Biochemist: The target is a PH domain-containing protein from Acinetobacter, possibly just one domain of it: MAKQSRFLCIGGFLNGTQVKDQGDSFVCVENSKQVTYRKMEIFHQDAWDQDYYVCETTTDQQAKNWVYGIE

The starting nanobody, numbered sequentially along its chain, is: QVQLQESGGGLVQAGGSLRLSCAASGTTVSDYNNGWYRQAPGKEREFVATILIAGRTFYADSVKGRFTISRDNAKNTVYLQMNSLKPEDTAVYYCAVISTDGDIEIYWGQGTQVTVSS

A model of the two together, with the target as the first chain:
Amino acid sequence: MAKQSRFLCIGGFLNGTQVKDQGDSFVCVENSKQVTYRKMEIFHQDAWDQDYYVCETTTDQQAKNWVYGIE
Amino acid sequence: QVQLQESGGGLVQAGGSLRLSCAASGTTVSDYNNGWYRQAPGKEREFVATILIAGRTFYADSVKGRFTISRDNAKNTVYLQMNSLKPEDTAVYYCAVISTDGDIEIYWGQGTQVTVSS
Repeated sequence: MAKQSRFLCIGGFLNGTQVKDQGDSFVCVENSKQVTYRKMEIFHQDAWDQDYYVCETTTDQQAKNWVYGIE
Repeated sequence: QVQLQESGGGLVQAGGSLRLSCAASGTTVSDYNNGWYRQAPGKEREFVATILIAGRTFYADSVKGRFTISRDNAKNTVYLQMNSLKPEDTAVYYCAVISTDGDIEIYWGQGTQVTVSS
């Protein structure tokens, strides 16, 4: 079975960008600051569970709302 | 040696429209995610829109329904159509190529000024 190879980023400069697997978290430089994106599994009522990278400044609920709205 | 050249900025009255273009060289825009960002005076640069390799698009809530990102692969160019402009949209607009092949890096254009008068 193929595992998830591309991960959507939520929030920050990388919002909407797909990245390869970066492990549990990764850092991007944004406005001269290091910004962490954390891997998070998001359960969707009508969709398949998937992993996402969520910007440190985006709450869990904001990320869930975003995923539901883009489905 | 990725180079991005924005154009199409200018002065426009509120309610008006502008189309920004981003011509790329040293890279193929369709191989990457592309984005538009903006920086208003005294503020940090912020996300506006992205277009994925497969063509799916995402927008900041503040511009959703008014702005459209698109890409013309034959011209190696990314566009931002901006409609129903508001004074709050006044900023320098930057296009970007987002590389995810190795380290995640963002390559920036020089920026184009958009000024929306009330």

How does it sit?

Structural biologist: All structures and outcomes here are computed, not measured. The nanobody's framework residues Tyr37, Arg45 and Trp108 gather around target Phe13. In CDR2, Phe58 covers target Leu8, Gly16, Trp66 and Ile70. In CDR3, Ile104 rests against target Leu14, Val19, Gln22 and Phe26. Mutations are always in the nanobody, and the partners I name for them are the target's.

Biochemist: What does R56K+F58L+T100S do?

Structural biologist: Predicted affinity is far lower, so the start remains our template. Lys56 trades arginine's hydrogen bond to the Ile70 backbone for contact with Trp48. The smaller Leu58 loses Gly16 and Trp66, while Ser100 keeps Val19. The pose shifts and framework Tyr37 leaves target Phe13, so no single mutation can be blamed.

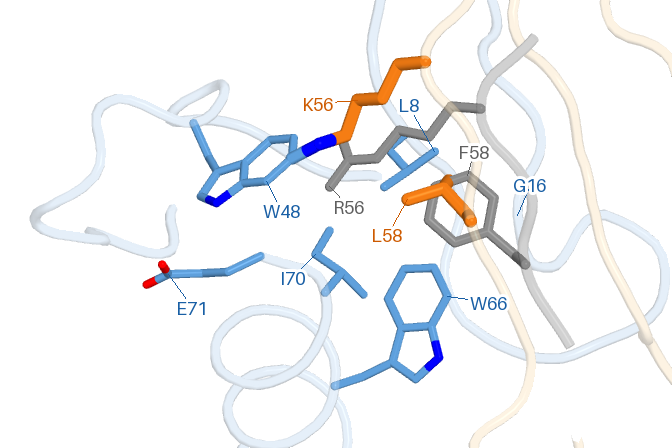
F58L and R56K near target Leu8, Trp48, Trp66 and Ile70, with old side chains gray, new ones orange and target residues blue. Here and below, any dashes link polar atoms that lie close in one sampled model; the text goes by what most predictions agree on, which may be fewer bonds.

Biochemist: And Y32N+T100P+E105D?

Structural biologist: It scores above the start and becomes the template. Where Thr100 touched Val19, Pro100 lies against Arg6 and forms a backbone-to-backbone hydrogen bond with Lys20. Positions 32 and 105 have no steady contact before or after. That points to position 100, though nothing isolates it.

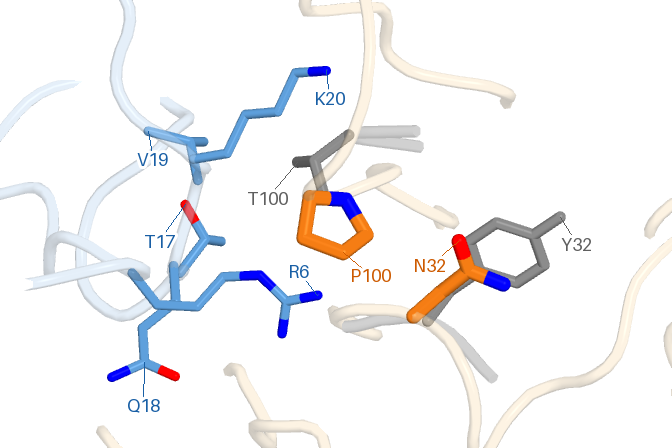
T100P and Y32N, with target Arg6, Val19 and Lys20.

Biochemist: What about N33S+D101W?

Structural biologist: This mutant falls far below the template. Asn33 in CDR1 touched Thr17 and hydrogen-bonded to the Gln18 backbone; the shorter serine reaches only Thr17. Trp101 lies against Arg6 but, being uncharged, cannot replace aspartate's salt bridge to it.

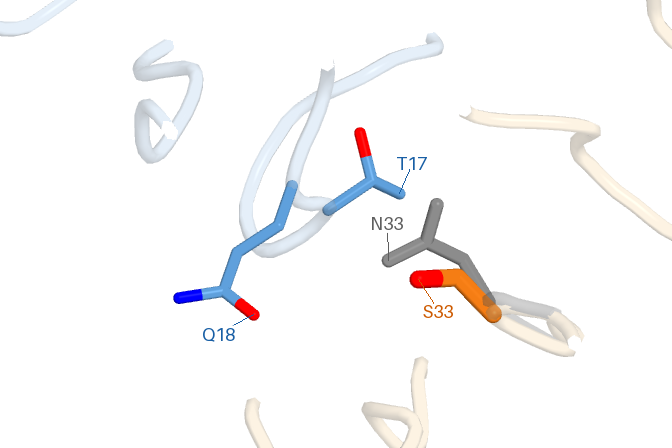
N33S beside target Thr17 and Gln18.

Biochemist: How does F58L+P100I+G102L fare?

Structural biologist: Far below the template. No reliable pose emerges, so I can't describe new contacts. The replaced residues supplied Phe58's hydrophobic packing and the backbone bonds from Pro100 to Lys20 and Gly102 to Gln22.

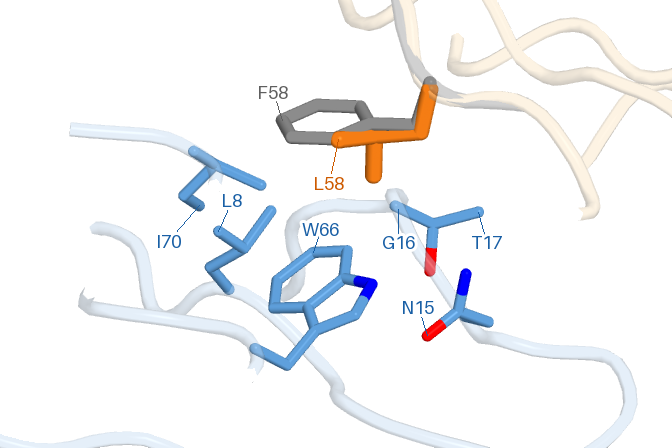
F58L, with the mutant laid onto the template's pose, near target Leu8, Trp66 and Ile70.

Biochemist: F58G+I104V?

Structural biologist: Predicted affinity is much lower, and the placement is again uncertain. Glycine removes the whole ring that covered Leu8 and Trp66, whereas valine trims one carbon from the residue facing Phe26. The former is the larger change, but this mutant can't separate them.

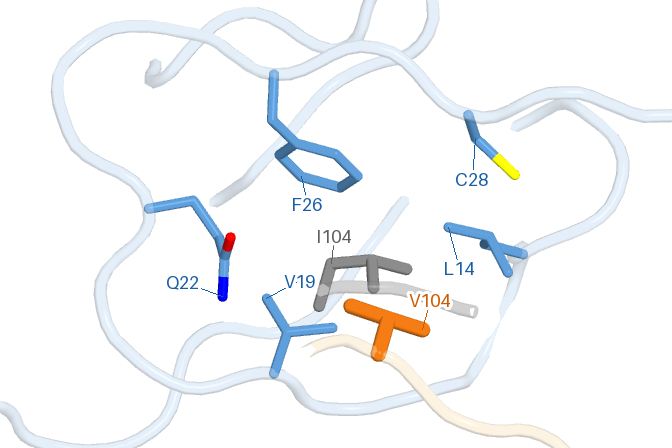
I104V among target Leu14, Val19, Gln22 and Phe26.

Biochemist: What happens with I53V+I104K?

Structural biologist: It scores far below the template. Ile53 in CDR2 only grazed Arg6, and valine has no steady partner. Lys104 keeps Leu14 and Phe26 and adds Cys28, but loses Val19 and Gln22. A charged side chain probably suits this largely hydrophobic patch poorly.

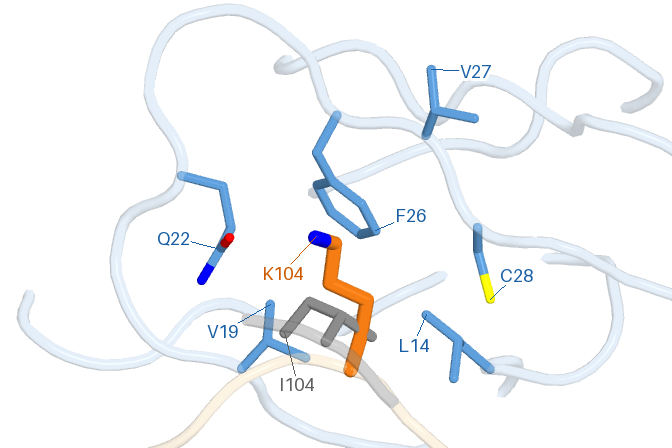
I104K with target Leu14, Val19, Phe26 and Cys28.

Biochemist: And N32T+F58G+I104V?

Structural biologist: Far lower predicted affinity, with no dependable pose. Asn32 had no steady contact, and threonine there doesn't rescue the pair we saw earlier.

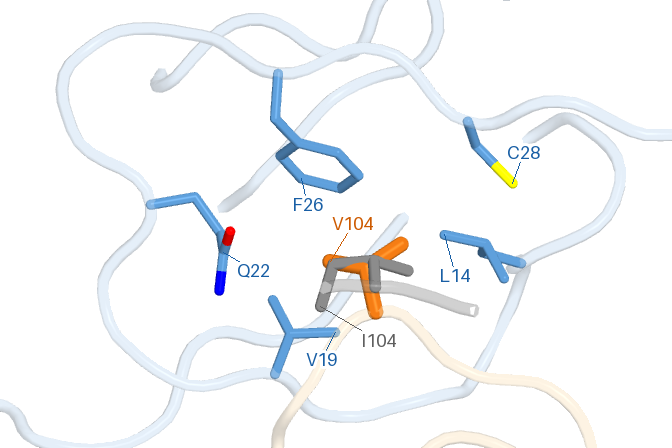
I104V facing target Leu14, Val19 and Phe26.

Biochemist: Where does F58S+P100Y+G102L land?

Structural biologist: Below the template. Ser58 merely brushes the surface phenylalanine covered. Tyr100 touches Gln18, Val19 and Lys20 but gives up the Arg6 contact and the Lys20 backbone bond. Leu102 keeps the backbone bond to Gln22, so that bond doesn't require glycine.

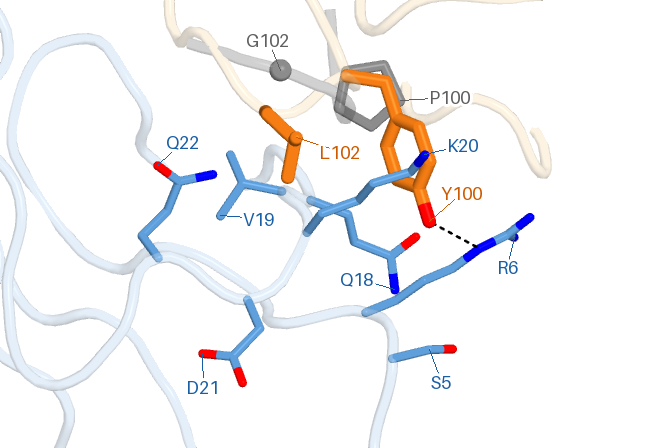
P100Y and G102L near target Arg6, Lys20 and Gln22.

Biochemist: What of N33T+I104L?

Structural biologist: Predicted affinity ends up far lower. Like serine, Thr33 keeps Thr17 but loses Gln18. Leu104 no longer meets Leu14, and neighboring Ile106 loses target Cys28. Leucine is as hydrophobic as isoleucine, so shape may matter here.

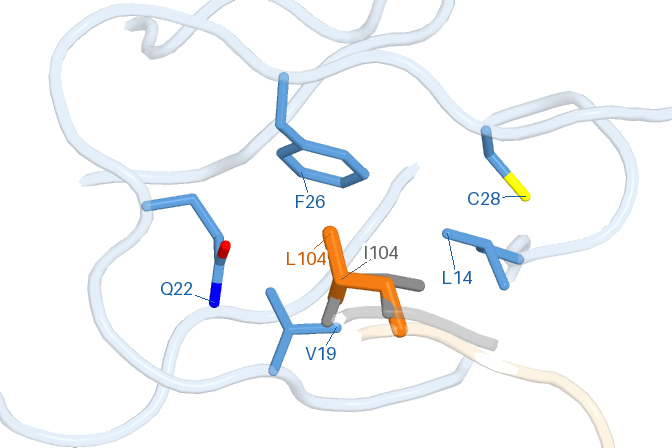
I104L with target Leu14, Val19, Gln22 and Phe26.

Biochemist: D31N+P100V+D105E?

Structural biologist: It scores about level with the template, which stays. Val100 preserves both the Arg6 contact and the Lys20 backbone bond, so proline isn't needed for either. Nanobody positions 31 and 105 have no steady partner either way.

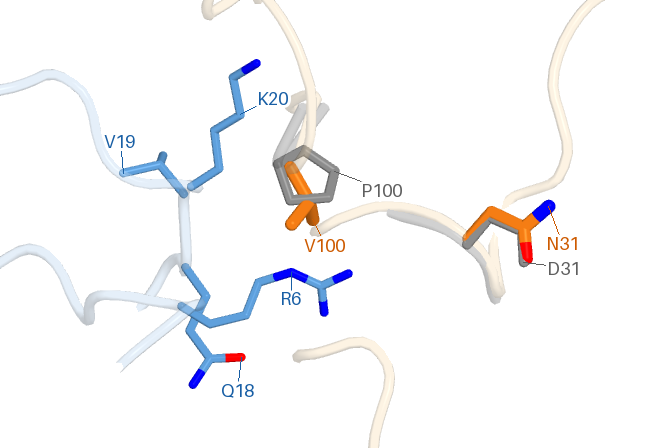
P100V and D31N, with target Arg6 and Lys20.

Biochemist: How about R56E+D101L+G102W?

Structural biologist: That comes out far below the template. Glu56 loses arginine's hold on Ile70. Leu101 forfeits the Arg6 salt bridge, and Trp102 touches Asp21 instead of bonding to Gln22. Pro100 also loses Arg6 and Lys20, suggesting that the bulkier residues displace this stretch of CDR3.

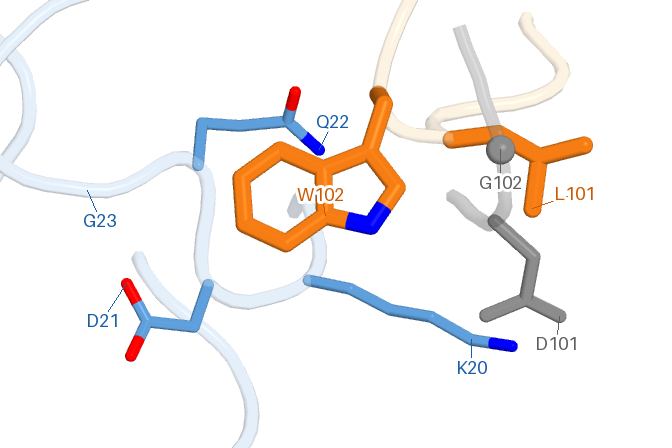
G102W and D101L near target Lys20, Asp21 and Gln22, with the old binder laid onto the new pose.

Biochemist: And N33S+R56Y?

Structural biologist: Much lower predicted affinity. Ser33 again misses Gln18, and Tyr56 loses Ile70 without finding another steady partner. The nanobody's Asp101 also switches its salt bridge from Arg6 to Lys20.

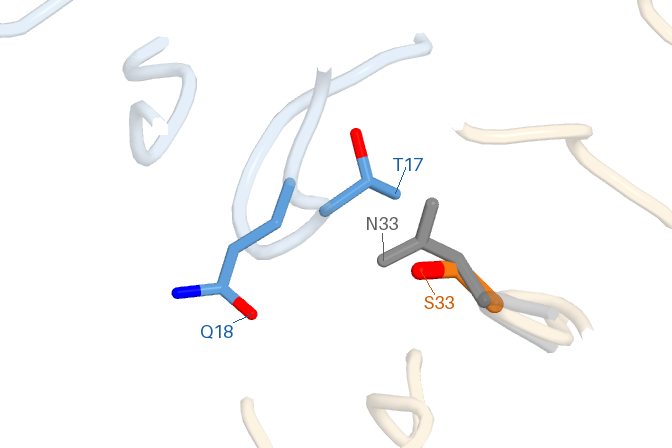
N33S next to target Thr17 and Gln18.

Biochemist: What does R56L+F58Y+I104Y give?

Structural biologist: A score far below the template's. Leu56 loses Ile70, although Tyr58 retains phenylalanine's partners. Tyr104 keeps Phe26, touches Cys28 and hydrogen-bonds to the Val27 backbone, but leaves Leu14, Val19 and Gln22. Its ring may be too large for isoleucine's place.

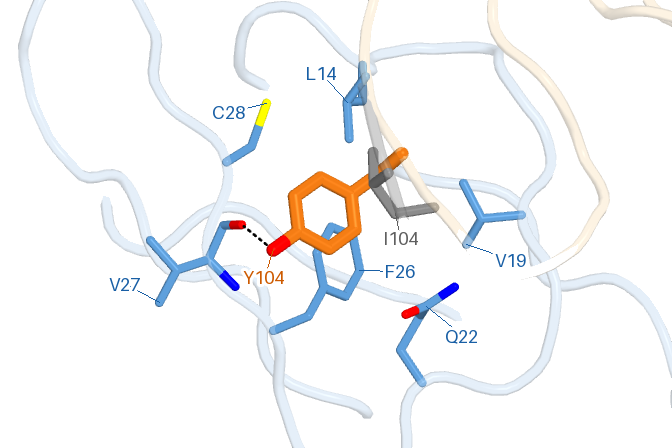
I104Y with target Leu14, Phe26, Val27 and Cys28.

Biochemist: L52N+I104V?

Structural biologist: Predicted affinity is higher, and this becomes the template. In CDR2, Asn52 gives up leucine's contact with Leu8 but keeps Thr17 and Gln18, and its amide hydrogen-bonds to the Gly16 backbone. Val104 keeps all of isoleucine's partners and adds Cys28. Either could drive the gain. Since valine fits here, F58G looks the likelier problem in the earlier mutants that paired them.

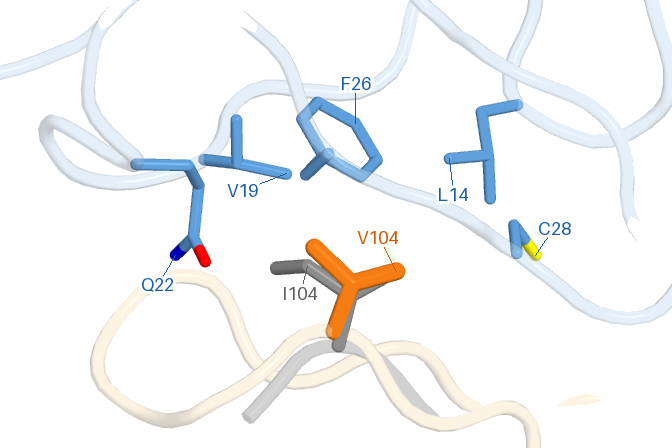
I104V among target Leu14, Val19, Gln22, Phe26 and Cys28.

Biochemist: What about T50H+R56F?

Structural biologist: It scores far below the new template. His50 keeps threonine's Thr17 contact and its bond to the Asn15 backbone, and adds Leu14. Arg56 only skimmed Leu8 and Ile70 in this template, and Phe56 has no steady contact. The nanobody's Ala54 loses a backbone bond to Gln18, but the contacts hardly explain so large a drop.

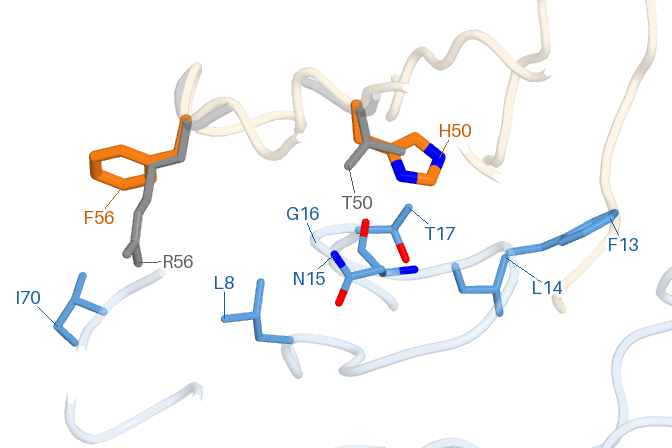
T50H and R56F near target Leu14, Asn15, Thr17 and Ile70.

Biochemist: And N33T+V104T?

Structural biologist: Predicted affinity is lower. Thr33 again loses Gln18, and the nanobody's Asn52 slips off Thr17 and Gln18. Thr104 resembles valine in shape but carries a hydroxyl. It bonds to the Val27 backbone and abandons Leu14, Val19 and Gln22, perhaps drawn away by that polar group.

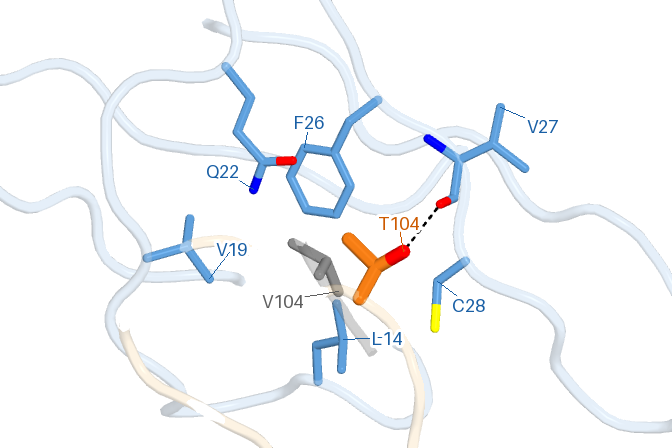
V104T with target Leu14, Val19, Phe26 and Val27.

Biochemist: Which design is best overall?

Structural biologist: The one carrying Y32N+L52N+T100P+I104V+E105D, which scores far above the start and has a confidently predicted interface: QVQLQESGGGLVQAGGSLRLSCAASGTTVSDNNNGWYRQAPGKEREFVATINIAGRTFYADSVKGRFTISRDNAKNTVYLQMNSLKPEDTAVYYCAVISPDGDVDIYWGQGTQVTVSS

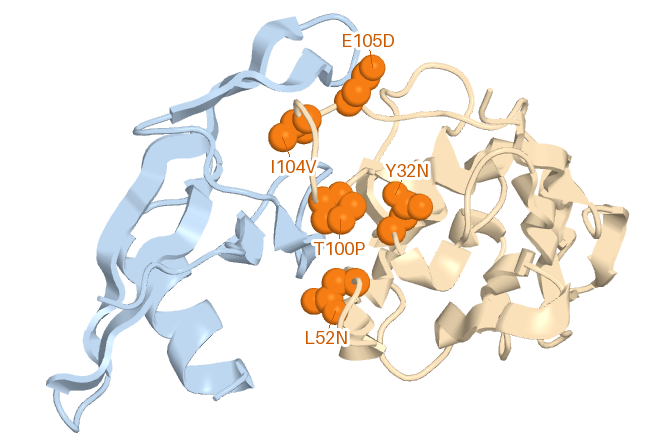
The final complex, with the target pale blue, the nanobody pale orange and the side chains that differ from the start as orange spheres.

Biochemist: So what does this target want?

Structural biologist: The predictions favor hydrophobic packing combined with hydrogen bonds to the target's backbone. Nanobody Tyr37, Arg45, Ile106 and Trp108 surround target Phe13, though none was varied. Position 58 appears to need an aromatic ring over Gly16 and Trp66, and 104 a compact, branched hydrophobic residue, valine or isoleucine, between Leu14, Val19 and Phe26.

Small polar residues, Asn33, Thr50 and Asn52, bond to the target backbone from Asn15 to Gln18. In CDR3, proline or valine at 100 keeps the bond to Lys20, and Asp101 pairs with Arg6.

The predictions argue against shortening Asn33, shrinking Phe58, replacing Arg56, adding bulk at 101 and 102, or putting leucine or a polar, charged or aromatic residue at 104. These mutations all came in combinations, so each individual preference is an inference.